Student: The target is a ferric uptake regulator family protein from Sphingobacterium.

Target sequence: MRYNKTQQAILSVLEARAQPIYADDIFMQLNTVTKCHSYAAIYRNIQVLCEEGIIIAEKSTTARRKTLQIVHQK

Starting minibinder: SEKEDIEVVRKLKKIFKMPGNNKKERKEVVRNLILFSNESIKEQIEFIKDLIKNAKKLYKKEGSETIKEIIEIMKEVKKEFEEELKAQ

Predicted starting complex, target first:
């Protein structure tokens, strides 16, 4: 039980996606039925997961926003 | 680019229309979107200036009251970033 509920939800969304996505896509998907996660809470937990090396945030020279994806390491 | 900025504004429109969001939470969405993607206060101000410009273009085309609210909230956030820059 290394991950809290919000972190588990973020990772589940990213695991199901074949491609990198934006944080706002995660927010919309997690809150589609009922509002369970604030964007601020999602942002904070994305930062934690990035700092731990579990996910990576990347920004190309033309992008205004960073994309997110899981770092697969074992 | 203008196309990417419009895409951001359209995503904000969808988020603002989701139930359960109040003004404080909508403002936090805007703040976090800018903060997450930019490291310096000057870059944050430039990004939000461009978003406001392109949101106004979209408002002229569509007339959406939600986009009007997005513009007003982005202006508030920009002012807060500008005040923080002055305090440095």
């Amino acid at each position: 039980m290394r991950y809290n509920k919000t972190q588990q939800a973020i990772l589940s969304v990213l695991e199901a996606r074949a491609q990198p996505i934006y944080a706002d896509d995660i927010f919309m998907q997690l809150n589609t039925v009922t509002k369970c996660h604030s964007y601020a809470a999602i942002y904070r937990n994305i930062q934690v997961l990035c700092e731990e090396g579990i996910i990576i945030a990347e920004k190309s020279t033309t992008a205004r926003r960073k994309t997110l994806q899981i770092v697969h390491q074992k | 680019s203008e196309k990417e900025d419009i895409e951001v504004v359209r995503k904000l429109k969808k988020i603002f229309k989701m139930p359960g969001n109040n003004k404080k939470e909508r403002k936090e969405v805007v703040r976090n979107l800018i903060l997450f993607s930019n490291e310096s206060i000057k870059e944050q101000i430039e990004f939000i200036k461009d978003l406001i410009k392109n949101a106004k273009k979209l408002y002229k085309k569509e007339g959406s009251e939600t986009i009007k609210e997005i513009i007003e909230i982005m202006k508030e956030v920009k002012k807060e970033f500008e005040e923080e820059l002055k305090a440095q």

Tutor: All structures here are modeled, and the effects on binding are estimates that no experiment has tested.

Student: The first trial makes Lys11Glu and Phe47Ile in the binder. What happens?

Tutor: The pair brings a large predicted loss. In the starting design, Lys11 on helix 1 forms salt bridges with target Asp24 and Asp25, while Phe47 on helix 3 rests against target Arg64. The variant has no reliable placement on the target. Glutamate probably repels the two aspartates, though the smaller side chain at 47 may also contribute.

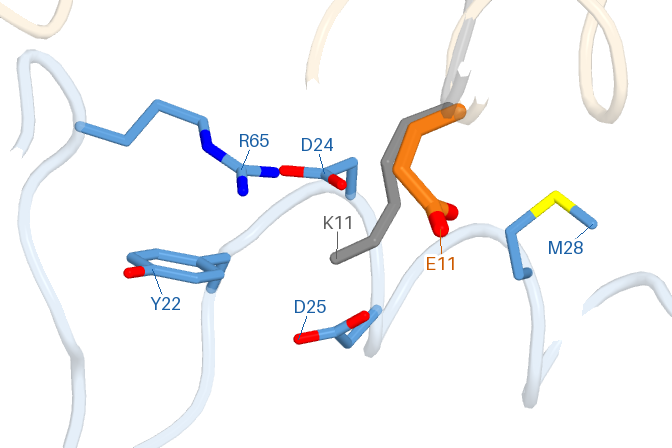
Lys11Glu near target Asp24, Asp25 and Met28, with the old side chain gray, the new one orange and target residues blue. The close-ups each come from a single predicted structure, whose polar contacts are dashed; a bond that most other predictions lack is treated as absent in the text.

Student: What about Glu7Ala with Asn32Lys?

Tutor: They are predicted to be neutral, so the starting design remains the running best. Neither glutamate nor alanine at 7 holds a steady contact, and Lys32 on helix 2 lies against target Tyr43 as asparagine does. Elsewhere, a few new packing contacts may offset two lost hydrogen bonds to target Lys35.

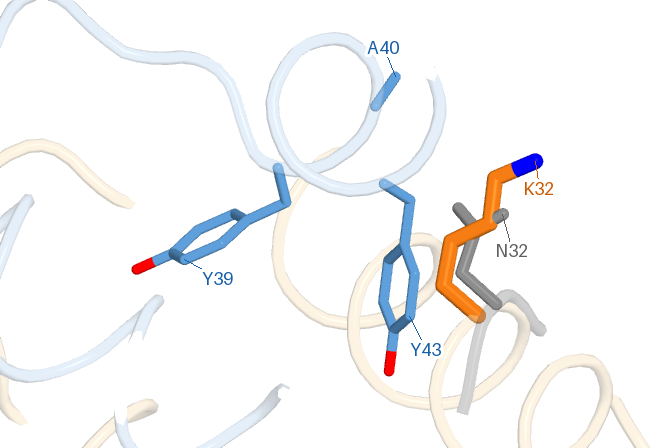
Asn32Lys beside target Tyr39, Ala40 and Tyr43.

Student: How do Asn21Trp and Val29Ile fare?

Tutor: They come out far ahead in the prediction and enter the running best. The loop residue Asn21 offers a hydrogen bond to target Lys35, whereas tryptophan spreads across target Phe27, Asn31, Lys35 and Ser38. On helix 2, Ile29 keeps valine's contact with target Tyr39 and also reaches Phe27. Both plausibly bury more surface around that phenylalanine.

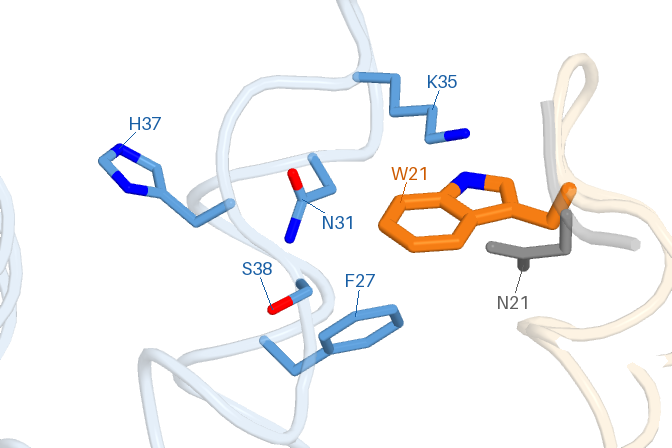
Asn21Trp with target Phe27, Asn31, Lys35 and Ser38.

Student: And Glu7Asp with Ile15Phe on that design?

Tutor: Predicted affinity is lower. Asp7 gains a salt bridge with target Arg65, and Phe15 on helix 1 meets target Phe27 and Met28 just as isoleucine does. However, binder Lys11 loses its packing against target Asp24 and Met28, and binder Met18 leaves Phe27. The bulkier ring may be displacing its neighbors.

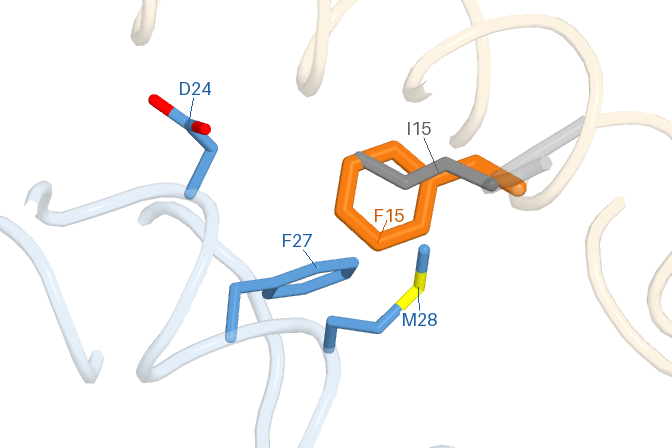
Ile15Phe beside target Asp24, Phe27 and Met28.

Student: What do Met18Gln and Ile29Glu do?

Tutor: They underperform badly in silico. The loop residue Met18 lies against target Phe27 and Asn31, but glutamine makes only a hydrogen bond to the Asn31 backbone. Glu29 keeps target Tyr39 and loses Phe27. That ring thus loses two nonpolar partners, and a new hydrogen bond seems poor compensation.

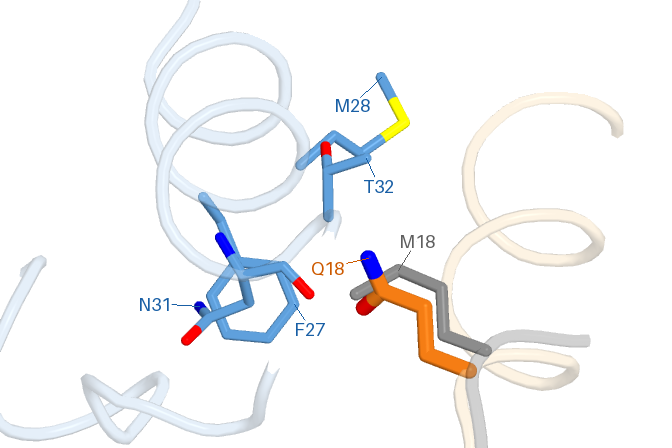
Met18Gln near target Phe27, Met28 and Asn31.

Student: Next are Glu4Asp and Val8Lys, both on helix 1.

Tutor: These are predicted to be strongly deleterious. In the running best, Glu4 sits against target Arg64 and Val8 against target Arg65. The variant cannot be placed with confidence, so its contacts are unknown. Repulsion is a reasonable guess, since lysine brings positive charge toward two arginines.

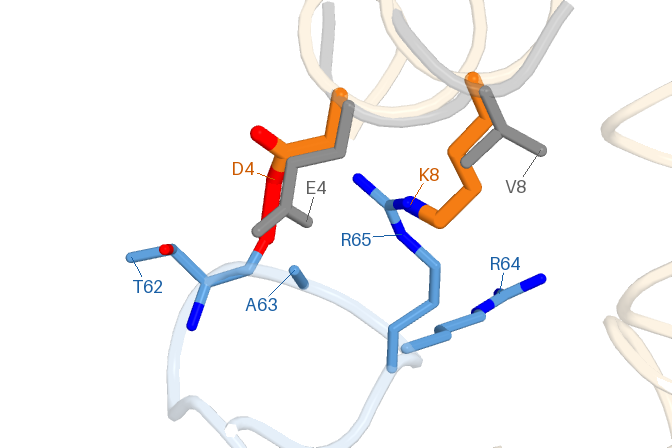
Glu4Asp and Val8Lys near target Arg64 and Arg65.

Student: How about Ser37Asn with Phe47Trp?

Tutor: This is a predicted gain, and both substitutions join the running best. Asn37 on helix 2 keeps serine's backbone hydrogen bond to target Lys59, packs against target Arg65 and adds a hydrogen bond to the backbone of target Lys66. Trp47 covers both Arg64 and Arg65, where phenylalanine reaches only Arg64. Broad aromatic rings generally pair well with arginine, though the credit can't be divided here. Binder Glu7 also gains a salt bridge with Arg65.

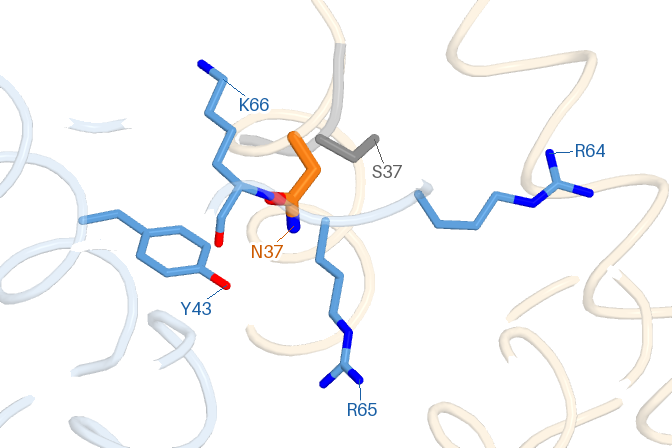
Ser37Asn with target Arg64, Arg65 and Lys66.

Student: What comes of Glu4Asp with Asp50Trp?

Tutor: Predicted affinity is about the same, and the running best stays. Asp4 still touches target Arg64 but lacks glutamate's hydrogen bonds to the Arg64 and Arg65 backbone. On helix 3, Trp50 only grazes Arg64, giving up aspartate's salt bridge. Those bonds appear dispensable, which also makes Val8Lys the likelier cause of the earlier loss with Glu4Asp.

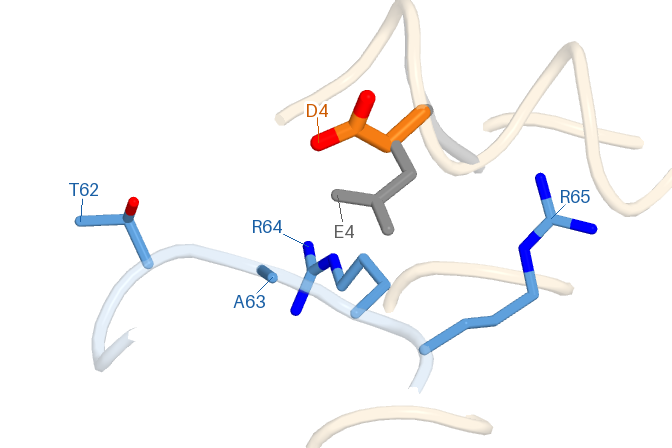
Glu4Asp beside target Ala63, Arg64 and Arg65.

Student: And Leu33Phe with Glu39Met?

Tutor: That variant comes out behind in the prediction. Leu33 on helix 2 hardly reaches the target, while phenylalanine presses against target Asp24 and Arg65. In the following loop, Met39 trades glutamate's salt bridge with target Lys66 for packing on Arg64. Binder Asp5 also loses its salt bridge with Arg64, and binder Asn37 its hydrogen bond to target Lys59. The added packing may not repay these polar losses.

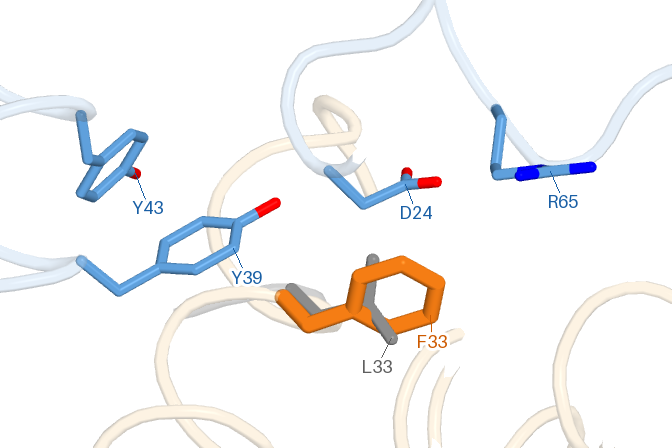
Leu33Phe among target Asp24, Tyr39, Tyr43 and Arg65.

Student: What is the result for Ile29Tyr and Asp50Gln?

Tutor: Predicted affinity is much lower. Tyr29 touches the same target rings as isoleucine, Phe27 and Tyr39, while Gln50 gives up the salt bridge with target Arg64. Since the variant with Trp50 tolerates losing that bridge, the contacts don't readily explain the drop. Tyrosine may be too bulky here.

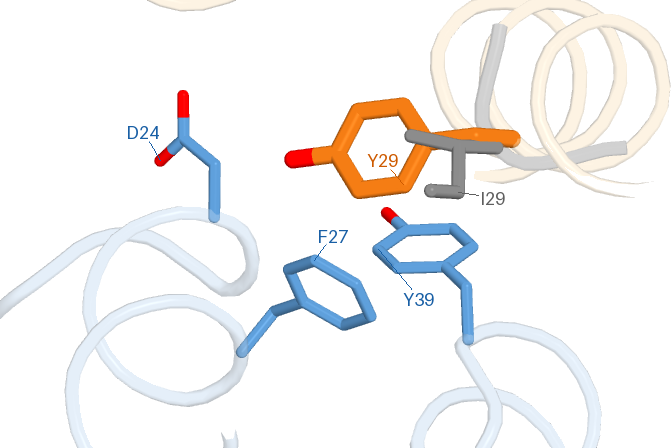
Ile29Tyr beside target Phe27 and Tyr39.

Student: Then Met18Leu and Asn32Leu?

Tutor: They outperform the running best in silico and are carried forward. Leu18 keeps methionine's contact with target Asn31 and shifts from Phe27 to Met28. Leu32 meets the same target residues as asparagine: Tyr39, Ala40 and Tyr43. Its nonpolar side chain probably suits that surface better than an amide, although either leucine could be responsible.

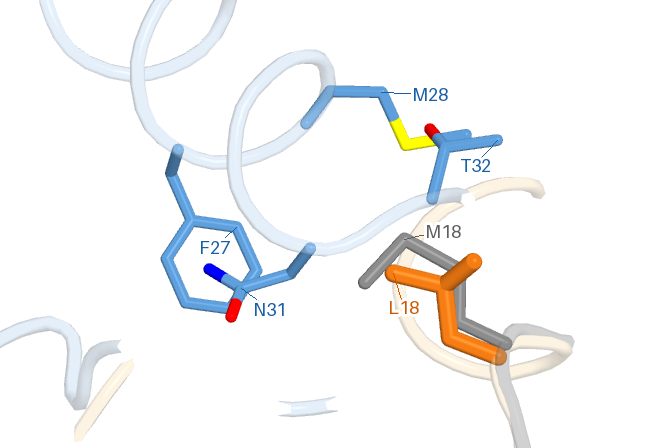
Met18Leu with target Phe27, Met28 and Asn31.

Student: What follows from Leu18Ser and Leu35Met?

Tutor: A large predicted loss. Serine holds no steady contact where Leu18 covers target Met28 and Asn31, and binder Trp21 slips off target Ser38. Position 35 on helix 2 only brushes target Tyr43 with either side chain. The likelier cause is the loss of nonpolar bulk at 18, which would fit the glutamine variant too.

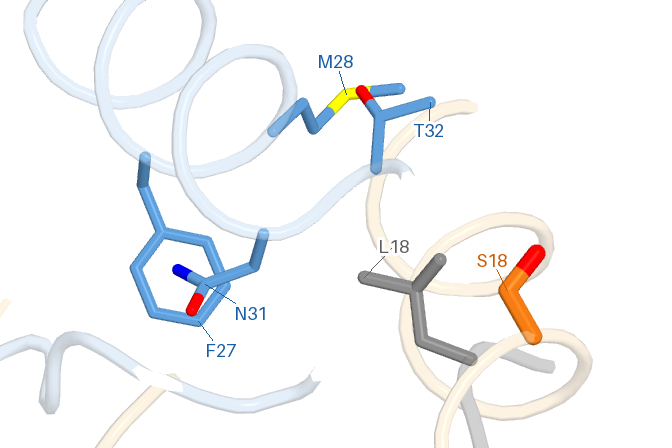
Leu18Ser near target Phe27, Met28 and Asn31.

Student: How does Leu35Phe do with Asn37Ile?

Tutor: The pair falls far behind in the prediction. Phe35 makes fuller contact with target Tyr43, but Ile37, while packing on target Arg64 and Arg65, loses asparagine's hydrogen bonds to target Lys59 and Lys66. Binder Phe36 loses its backbone bond to Lys66 as well. Isoleucine has no polar side-chain group and may unsettle this network.

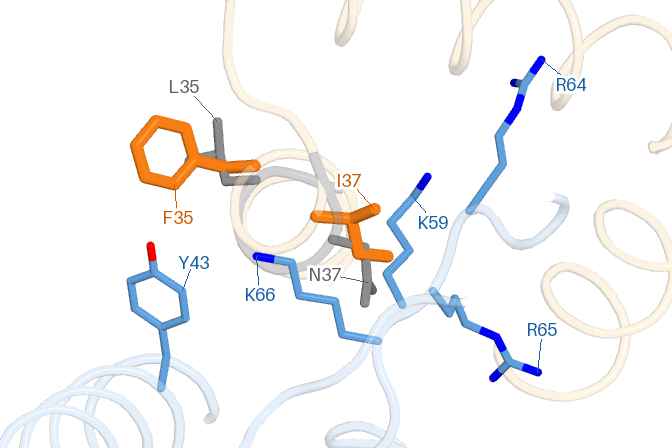
Asn37Ile and Leu35Phe with target Tyr43, Lys59, Arg65 and Lys66.

Student: And Trp21Tyr with Asp50Gln?

Tutor: They are predicted to be highly deleterious. Tyrosine retains target Phe27 and Lys35 but misses Asn31 and Ser38, which the larger tryptophan reaches. Gln50 again lacks the salt bridge with target Arg64. The smaller ring is a plausible cause, but Gln50 appears in two large losses and can't be cleared.

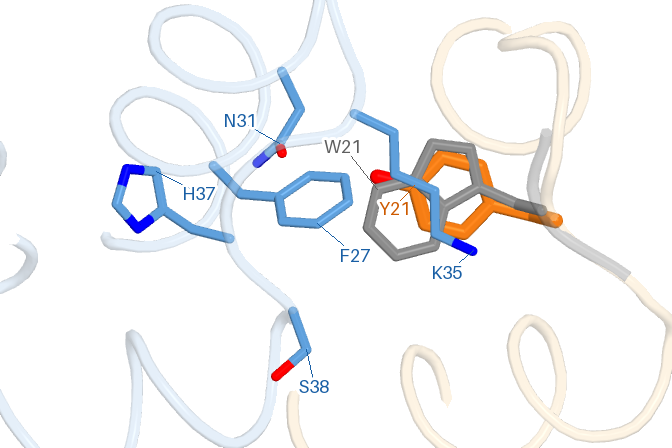
Trp21Tyr with target Phe27, Asn31, Lys35 and Ser38.

Student: What about Ile29Val and Asn37Asp?

Tutor: They come out level in the prediction, leaving the running best in place. Valine here touches both target Phe27 and Tyr39, as isoleucine does. Asp37 preserves asparagine's hydrogen bonds and adds a salt bridge with target Arg65, while binder Asp5 loses its own with Arg64. Tolerance of valine suggests that Trp21 supplies much of the earlier gain from Asn21Trp and Val29Ile.

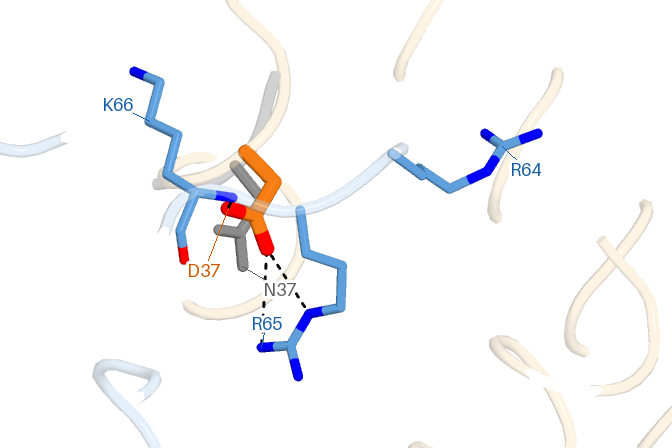
Asn37Asp beside target Arg64, Arg65 and Lys66.

Student: What happens with Phe36Asp and Asn38Met?

Tutor: The pair is predicted to be neutral and isn't kept. Phe36 on helix 2 nestles among target Ala23, Tyr43, Ile46, Lys66 and Leu68, whereas aspartate keeps only Tyr43 and the backbone hydrogen bond to Lys66. The loop residue Met38 exchanges asparagine's hydrogen bond to target Lys59 for packing on Arg64. The contacts don't explain why shedding so much packing costs so little.

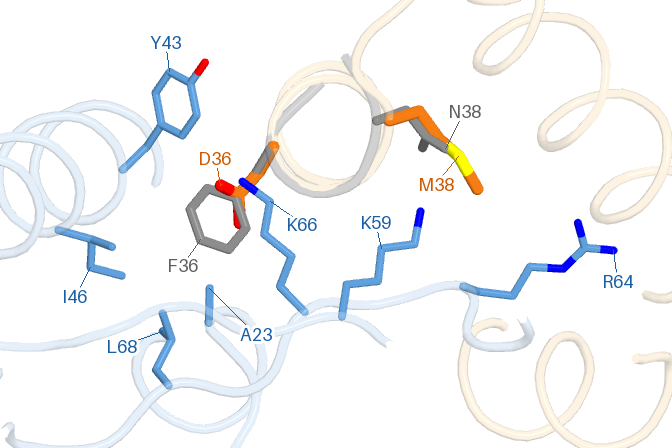
Phe36Asp and Asn38Met with target Tyr43, Ile46, Lys59, Arg64 and Leu68.

Student: And Asn37Asp together with Asp50Glu?

Tutor: There is no clear predicted gain or loss, so the running best stands. Asp37 again forms a salt bridge with target Arg65 and keeps the bond to the Lys66 backbone, though it loses the one to Lys59. Glu50 has no lasting contact, another hint that aspartate's bridge to target Arg64 is optional.

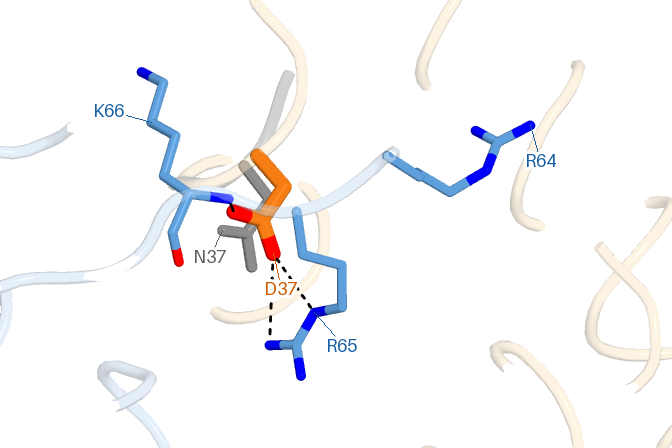
Asn37Asp with target Arg64, Arg65 and Lys66.

Student: How do Leu33Asn and Phe36Asp fare?

Tutor: They underperform in silico. Asn33 gains a hydrogen bond to target Asp24, which leucine only skims. Asp36 again gives up most of phenylalanine's packing, and binder Asn38 and Glu39 lose their bonds to target Lys59 and Lys66. Since Asp36 is tolerated alongside Met38, either Asn33 is costly or Met38 compensates in that variant.

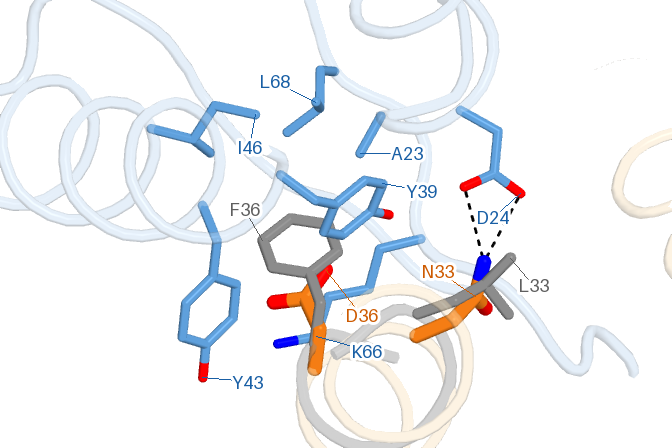
Phe36Asp and Leu33Asn with target Asp24, Tyr43, Ile46 and Leu68.

Student: Which design is best overall?

Tutor: The one carrying Met18Leu, Asn21Trp, Val29Ile, Asn32Leu, Ser37Asn and Phe47Trp. It comes out far ahead of the start in the prediction, with a confidently modeled interface.

Final sequence: SEKEDIEVVRKLKKIFKLPGWNKKERKEIVRLLILFNNESIKEQIEWIKDLIKNAKKLYKKEGSETIKEIIEIMKEVKKEFEEELKAQ

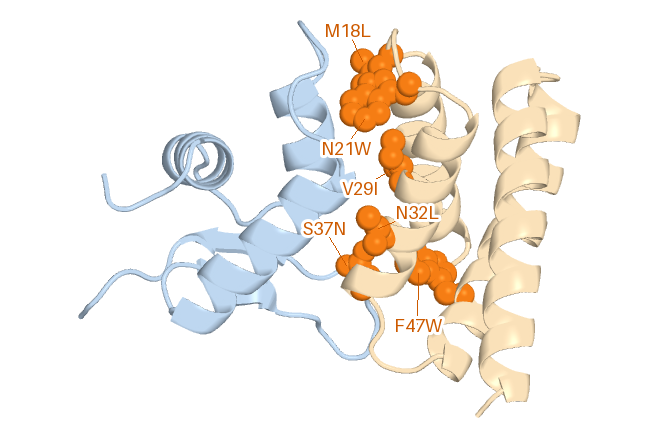
The final complex, with the target pale blue, the binder pale orange and side chains that differ from the start as orange spheres.

Student: So what does this target want from a binder?

Tutor: The predictions favor nonpolar cover over the target's helices. That means tryptophan at binder position 21 across target Phe27, Asn31, Lys35 and Ser38, leucine at 18 against Met28, isoleucine or valine at 29 by Phe27 and Tyr39, and leucine at 32 on Tyr39, Ala40 and Tyr43. Binder Phe36 packs extensively, but its necessity is uncertain.

Along the target's basic loop, they favor asparagine or aspartate at binder position 37, hydrogen bonding to the Lys66 backbone, and tryptophan at 47 over Arg64 and Arg65. Binder Lys11 supplies a positive charge opposite target Asp24 and Asp25.

They disfavor an acid at binder position 11, lysine at 8, polar residues at 18, phenylalanine at 15, glutamate or tyrosine at 29, a smaller ring at 21 and isoleucine at 37. Replacing Leu33 or putting glutamine at 50 also accompanies predicted losses. Because every trial pairs two substitutions, each of these single-position preferences remains an inference.